# Designing a minibinder for a Chamaesiphon nuclease domain

The target is a PD-(D/E)XK nuclease domain-containing protein from Chamaesiphon.

Target sequence: MSKIGVNTGKVFEQLFDTVLPAQGYRILTKDEYSPFLVPTISGGKHLPDRVIETPDLRWLILSKKWQETAGTAEQKVPFEIIKLIDAIKNSNGKFPYAYLIIGGEGWTPKLKEAYLNGDLNEYINGTELVKVINPERFLTLINRKFL

Starting minibinder: MKSPEEEREIAEQILLQLLALAVTTGFSDEEIRRAVERAREAVPNEEAYRAFMFAYRFLKRIAESGDASETTELVLSEAEEEIRDGEFRELLSQ

This is the structural model for those sequences.
């Protein structure tokens, strides 16, 4: 019998695309936000998964790292955080902070907890600009309109 | 007979619909109960059952952290009633 698992990353992406507008967040098109994303430390323009506009007109970068089973996505989190910090700092104030949503059941538990607790702040300057969050908490913030 | 892809899509829809319902406002208690009941009735196989149970456990974690809205708590409560249903329990015993 095949173990056909649900692709939770795909489902949560669709969920956020559904619930964000319902709670008054506008999902921006690439044409709207791309002029504010200049080439960064990686040498090219890094396109985020989404950019949203809050009801009070803030523009927030949303990025996801999803790992359904053990893999390498968890190792890429520090560089993703650095790229997000760079994008924020070079935006002339357009992006005040970003969310990095980490999900799926394949993470090394101690590492996932360290990311969620902000432990990288001891090693990387500027991590306060990137809110590392699990899907449960992110959904709660959407529902309460606290993004 | 549904293909594996069609079964996965049904399971993904069940997961999506239950989670989205948890953040929806403006529905009456009866409308929420019917929506959870419909999601449960759409469970035709083990993959869909796992999706329903995933949604339930996900919402339960939100409630246990103290962050659940009243809508989330109601969806969770109605899902618990459907899990206890005899027909749903029959699916579990297969």
């Amino acid at each position: 019998m095949s173990k056909i698992g649900v692709n939770t990353g795909k489902v949560f992406e669709q969920l956020f695309d559904t619930v964000l507008p319902a709670q008054g967040y506008r999902i921006l098109t690439k044409d709207e936000y791309s002029p504010f994303l200049v080439p960064t430390i990686s040498g090219g323009k890094h396109l985020p998964d989404r950019v949203i506009e809050t009801p009070d007109l803030r523009w927030l970068i949303l990025s996801k790292k999803w790992q359904e089973t053990a893999g390498t996505a968890e190792q890429k989190v520090p560089f993703e955080i650095i790229k997000l910090i760079d994008a924020i700092k070079n935006s002339n104030g357009k992006f005040p902070y970003a969310y990095l949503i980490i999900g799926g059941e394949g993470w090394t538990p101690k590492l996932k907890e360290a990311y969620l607790n902000g432990d990288l702040n001891e090693y990387i300057n500027g991590t306060e600009l990137v809110k590392v969050i699990n899907p449960e908490r992110f959904l709660t913030l959407i529902n309460r309109k606290f993004l | 007979m549904k293909s594996p892809e069609e079964e996965r899509e049904i399971a993904e829809q069940i997961l999506l619909q239950l989670l989205a319902l948890a953040v929806t406002t403006g529905f009456s208690d009866e409308e929420i109960r019917r929506a959870v009941e419909r999601a449960r009735e759409a469970v035709p196989n083990e993959e869909a059952y796992r999706a329903f149970m995933f949604a339930y456990r996900f919402l339960k974690r939100i409630a246990e952290s103290g962050d659940a809205s009243e809508t989330t708590e109601l969806v969770l409560s109605e899902a618990e009633e459907e899990i206890r249903d005899g027909e749903f329990r029959e699916l579990l015993s297969q």

All structures and all gains or losses in binding are computed predictions, untested by measurement.

## Around the target's E136

Q: What does R61E, in the binder's helix 3, do to binding?

A: It is predicted to impair binding. R61 forms a salt bridge with target E136, whereas glutamate puts like charges together, probably turning attraction into repulsion. Binder F54 also loses its contact with target T8, and binder D67 its backbone hydrogen bond to target R144.

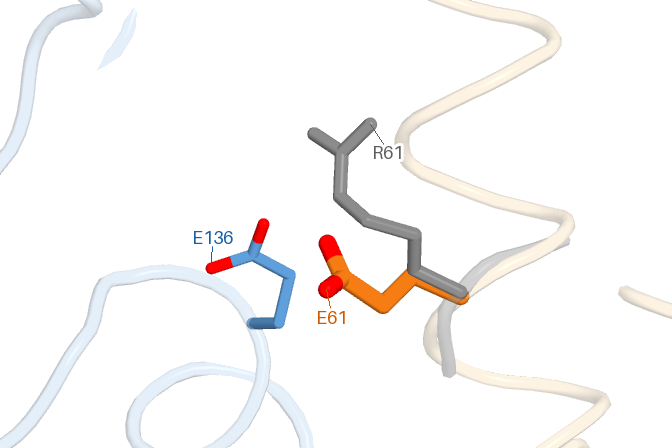
R61E beside target E136, with the old side chain gray, the new one orange and the target blue. Here and below, any dashes link polar atoms that lie close in one sampled model; the text counts only contacts that most of the models share.

Q: How does the neighboring substitution I62E fare?

A: This variant is expected to be a far weaker binder. I62 rests against target E136, so glutamate probably trades nonpolar contact for repulsion, though the variant cannot be placed reliably on the target.

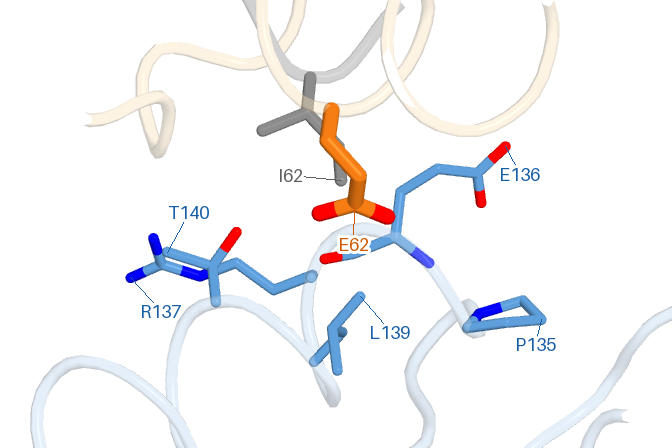
I62E laid onto the earlier design's pose, near target E136, R137, L139 and T140.

## Helix 1 and the loops

Q: What follows from V23N, at the end of the binder's helix 1?

A: The substitution is predicted to improve binding, making this the best design so far. Valine only grazes the target, while asparagine sits against target L139 and hydrogen-bonds to target N143. Pairing these amides seems to outweigh the loss of binder D67's backbone hydrogen bond to target R144.

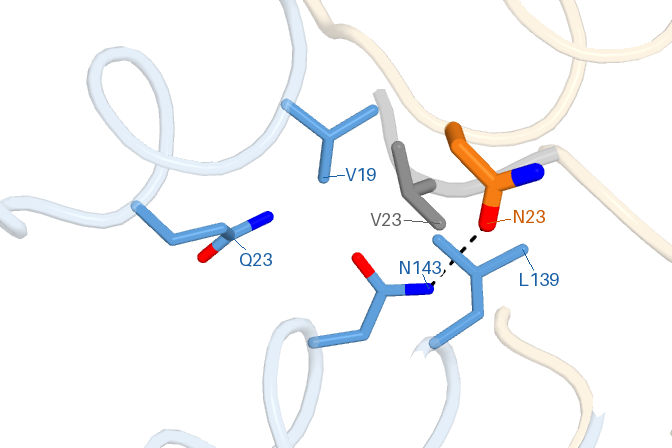
V23N among target V19, Q23, L139 and N143.

Q: With N23 kept, what about L15F in binder helix 1?

A: A much weaker binder is expected. Leucine touches target V11; phenylalanine also reaches target T8 and F12, but binder F54 loses its own contact with F12. The larger ring may crowd its neighbor, so extra contacts need not mean a better fit.

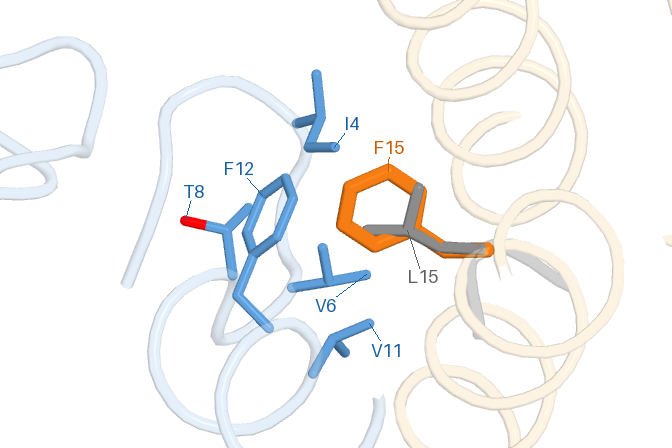
L15F with target T8, V11 and F12.

Q: What happens with D67V, in a binder loop?

A: It is predicted to impair binding severely. D67 forms salt bridges with target R137 and R144 and touches T140. The variant has no dependable pose, but valine's inability to pair with those positive charges is a likely cause.

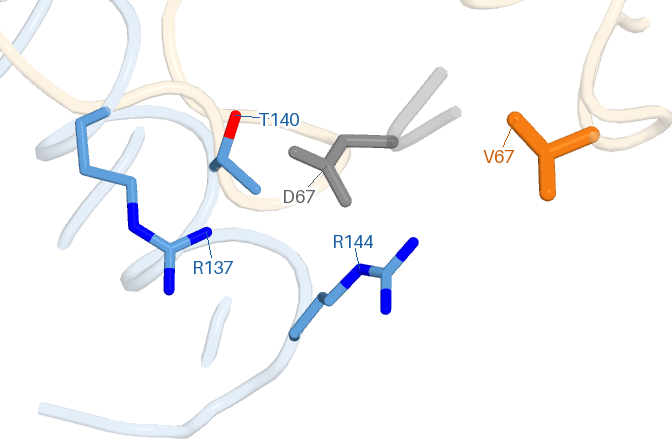
D67V superimposed on the earlier design's pose, beside target R137, T140 and R144.

Q: How does E12M in binder helix 1 compare?

A: Expect a far weaker binder, with its placement uncertain. E12 lies against target V6 and V11, hydrogen-bonds to the backbone of N7 and forms a salt bridge with K10. Methionine could supply packing, which suggests that the polar interactions are what it fails to replace.

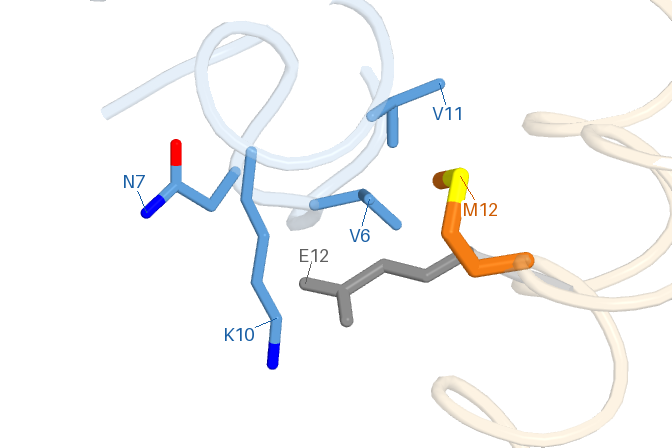
E12M near target V6, N7, K10 and V11.

Q: And L16N, a turn further along that helix?

A: This is predicted to impair binding greatly, and no convincing complex emerges. Leucine covers target V11, Q14 and L15, a largely nonpolar patch that probably suits a polar amide poorly.

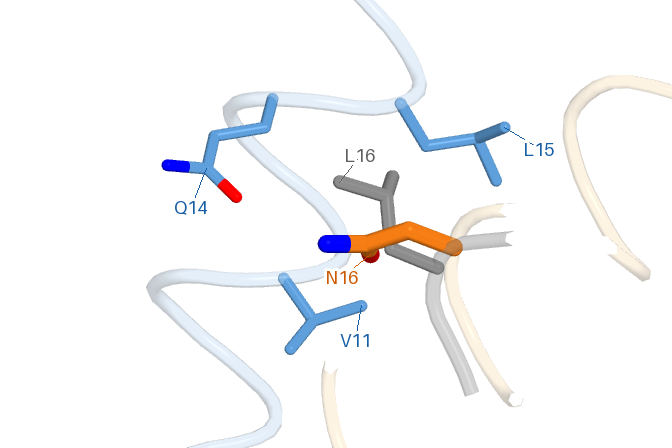
L16N overlaid on the earlier design's pose, with target V11, Q14 and L15.

Q: What is the effect of T24V, in the binder loop after helix 1?

A: The variant is expected to be a much weaker binder. T24 has no consistent target contact in this design, and the variant's pose is unresolved, so contacts do not explain the result.

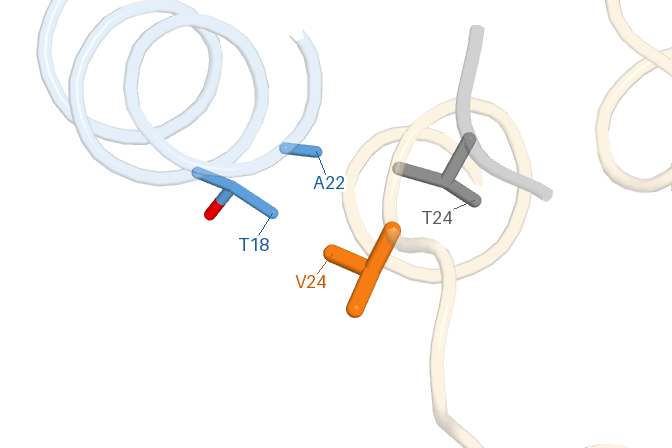
T24V with target T18 and A22.

Q: Back in binder helix 1, what does L19V do?

A: It is predicted to impair binding sharply, leaving the binder's position in doubt. Leucine nestles against target F12 and L15. Valine is also hydrophobic, but it may be too short to reach them, and it is less favorable in a helix.

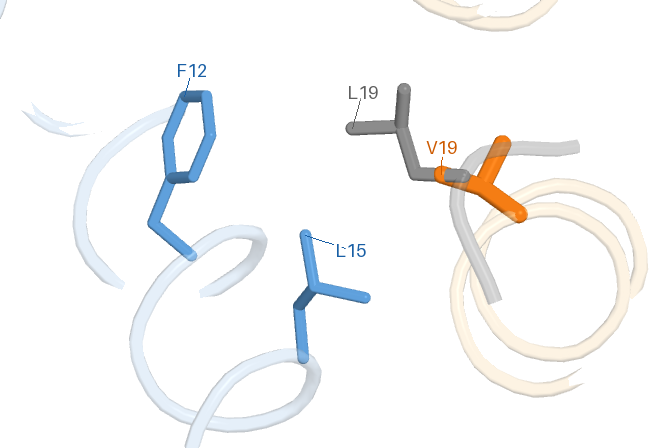
L19V facing target F12 and L15.

## Helix 3 and the edges of the site

Q: What comes of I62M in binder helix 3?

A: A stronger binder is expected, and M62 joins N23 in the best design so far. Methionine keeps isoleucine's contact with target E136 and adds L139, plausibly through its longer, flexible chain. Binder N23 gains a backbone hydrogen bond to target Q23 and packing against N143. Binder T24 now meets target V19, while binder D67 leaves target T140.

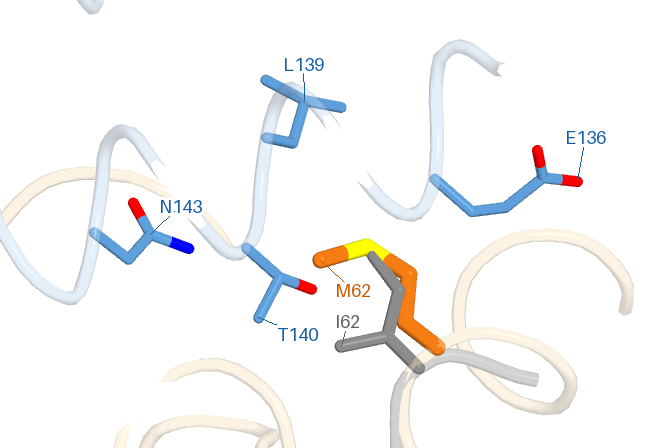
I62M among target E136, L139, T140 and N143.

Q: How does E47K, earlier in the same helix, turn out?

A: It is predicted to impair binding heavily. E47 only brushes target I4, G5 and V6, and the variant has no trustworthy pose. The charge reversal may matter, but the contacts offer no clear explanation.

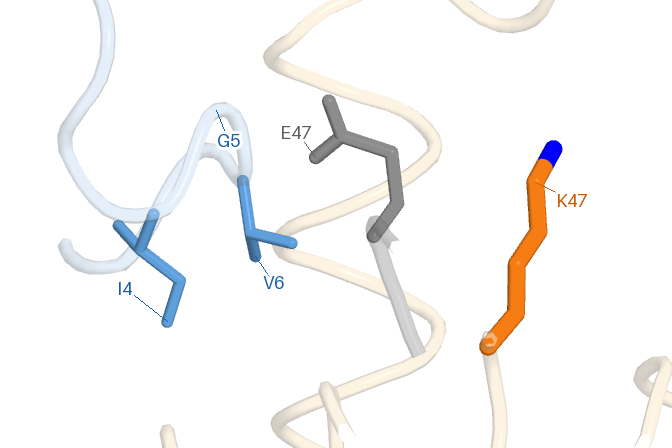
E47K placed on the earlier design's pose, near target I4, G5 and V6.

Q: What about F58L, also in binder helix 3?

A: This variant is expected to be a weaker binder. Phenylalanine spans target F12, P135, E136 and L139, while leucine retains only F12 and E136, suggesting that the broad ring fills this space better. Binder D67 also trades its salt bridge with target R137 for packing against T140 and R144.

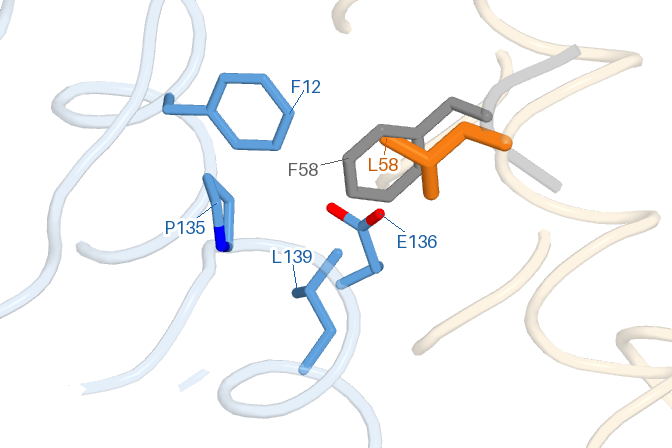
F58L with target F12, P135, E136 and L139.

Q: What does T25P do in the binder loop after helix 1?

A: It is predicted to improve binding, so P25 is carried forward. Threonine scarcely reaches target Q23, whereas proline settles against it. That contact, perhaps helped by a stiffer loop, appears to outweigh binder T24's lost contacts with target V19 and A22.

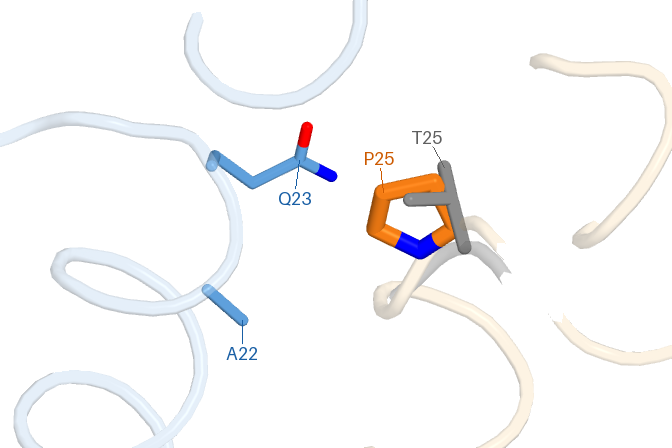
T25P beside target A22 and Q23.

Q: How does F54Y in binder helix 3 fare?

A: Predicted binding is about the same, and F54 stays. Both rings contact target I4, T8 and F12; tyrosine adds E68 and E105, with a hydrogen bond to E68. Binder E47 gains a hydrogen bond to the backbone of target G5, and binder R57 and R61 gain salt bridges with target E105. The cost of stripping water from these polar groups may cancel the benefit.

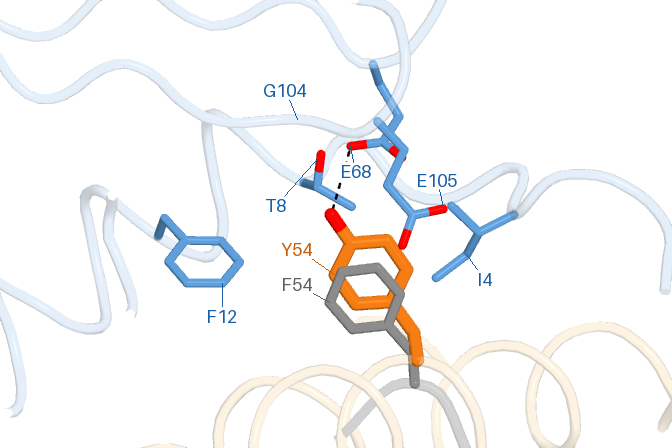
F54Y among target I4, T8, F12, E68 and E105.

Q: What happens with N23M in binder helix 1?

A: It is predicted to impair binding. Methionine preserves the packing against target V19, L139 and N143 and the backbone hydrogen bond to target Q23. It loses the hydrogen bond to N143, which points to that bond as asparagine's advantage.

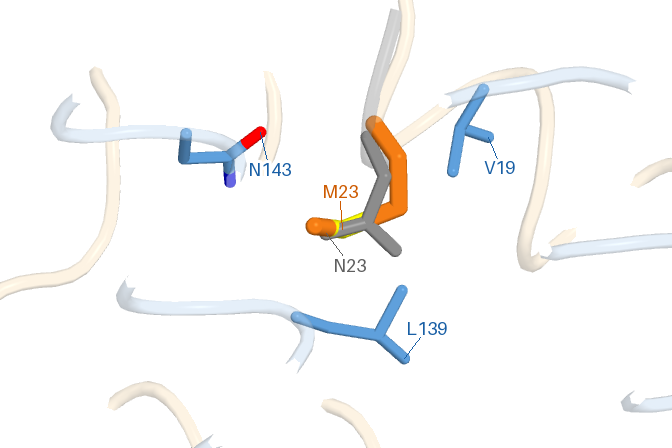
N23M with target V19, L139 and N143.

Q: And E64D in binder helix 3?

A: Binding is expected to be essentially unchanged, so E64 remains. Neither side chain makes lasting contact with the target, which probably explains the indifference.

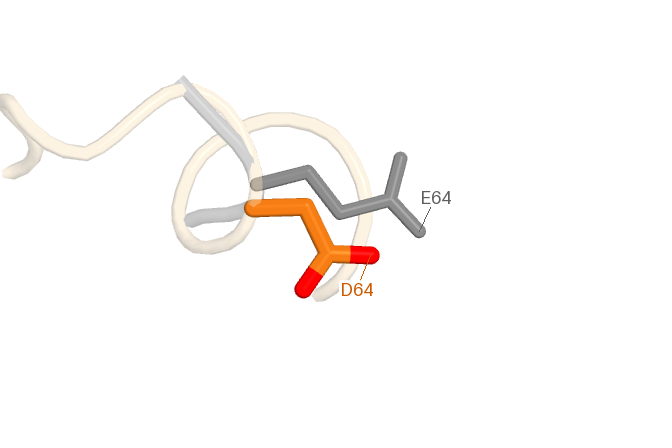
E64D, with no target residue close enough to be drawn.

## The whole interface

The best design overall combines V23N, T25P and I62M and is expected to be a far stronger binder than the starting design.

Final sequence: MKSPEEEREIAEQILLQLLALANTPGFSDEEIRRAVERAREAVPNEEAYRAFMFAYRFLKRMAESGDASETTELVLSEAEEEIRDGEFRELLSQ

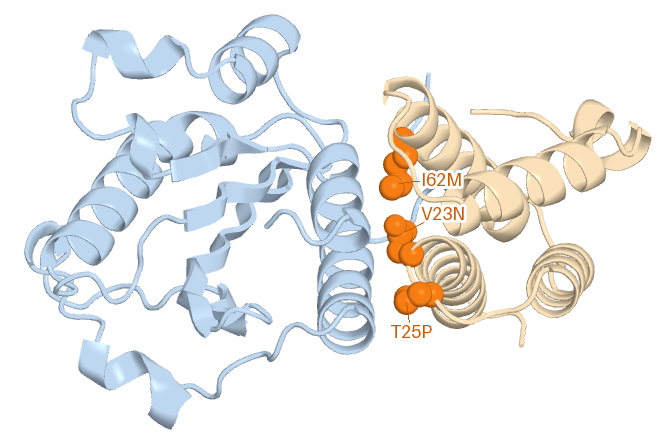
The final complex, with the target pale blue, the binder pale orange and side chains that differ from the start as orange spheres.

The predictions favor a closely fitted nonpolar center. Binder leucines 15, 16 and 19 cover target V11, F12 and L15. Aromatic rings at binder positions 54 and 58 also meet target F12, and methionine at binder position 62 reaches target L139.

Around that center, they favor matched polar partners: binder E12 for target N7 and K10, binder N23 for target N143, binder R61 for target E136, and binder D67 for target R137. Proline suits binder position 25, against target Q23.

In the binder, the predictions argue against acidic residues at 61 or 62, phenylalanine at 15, a small polar residue at 16, smaller side chains at 19 or 58, and nonpolar ones at 12, 23 or 67. T24V and E47K are also best avoided, although the contacts do not show why.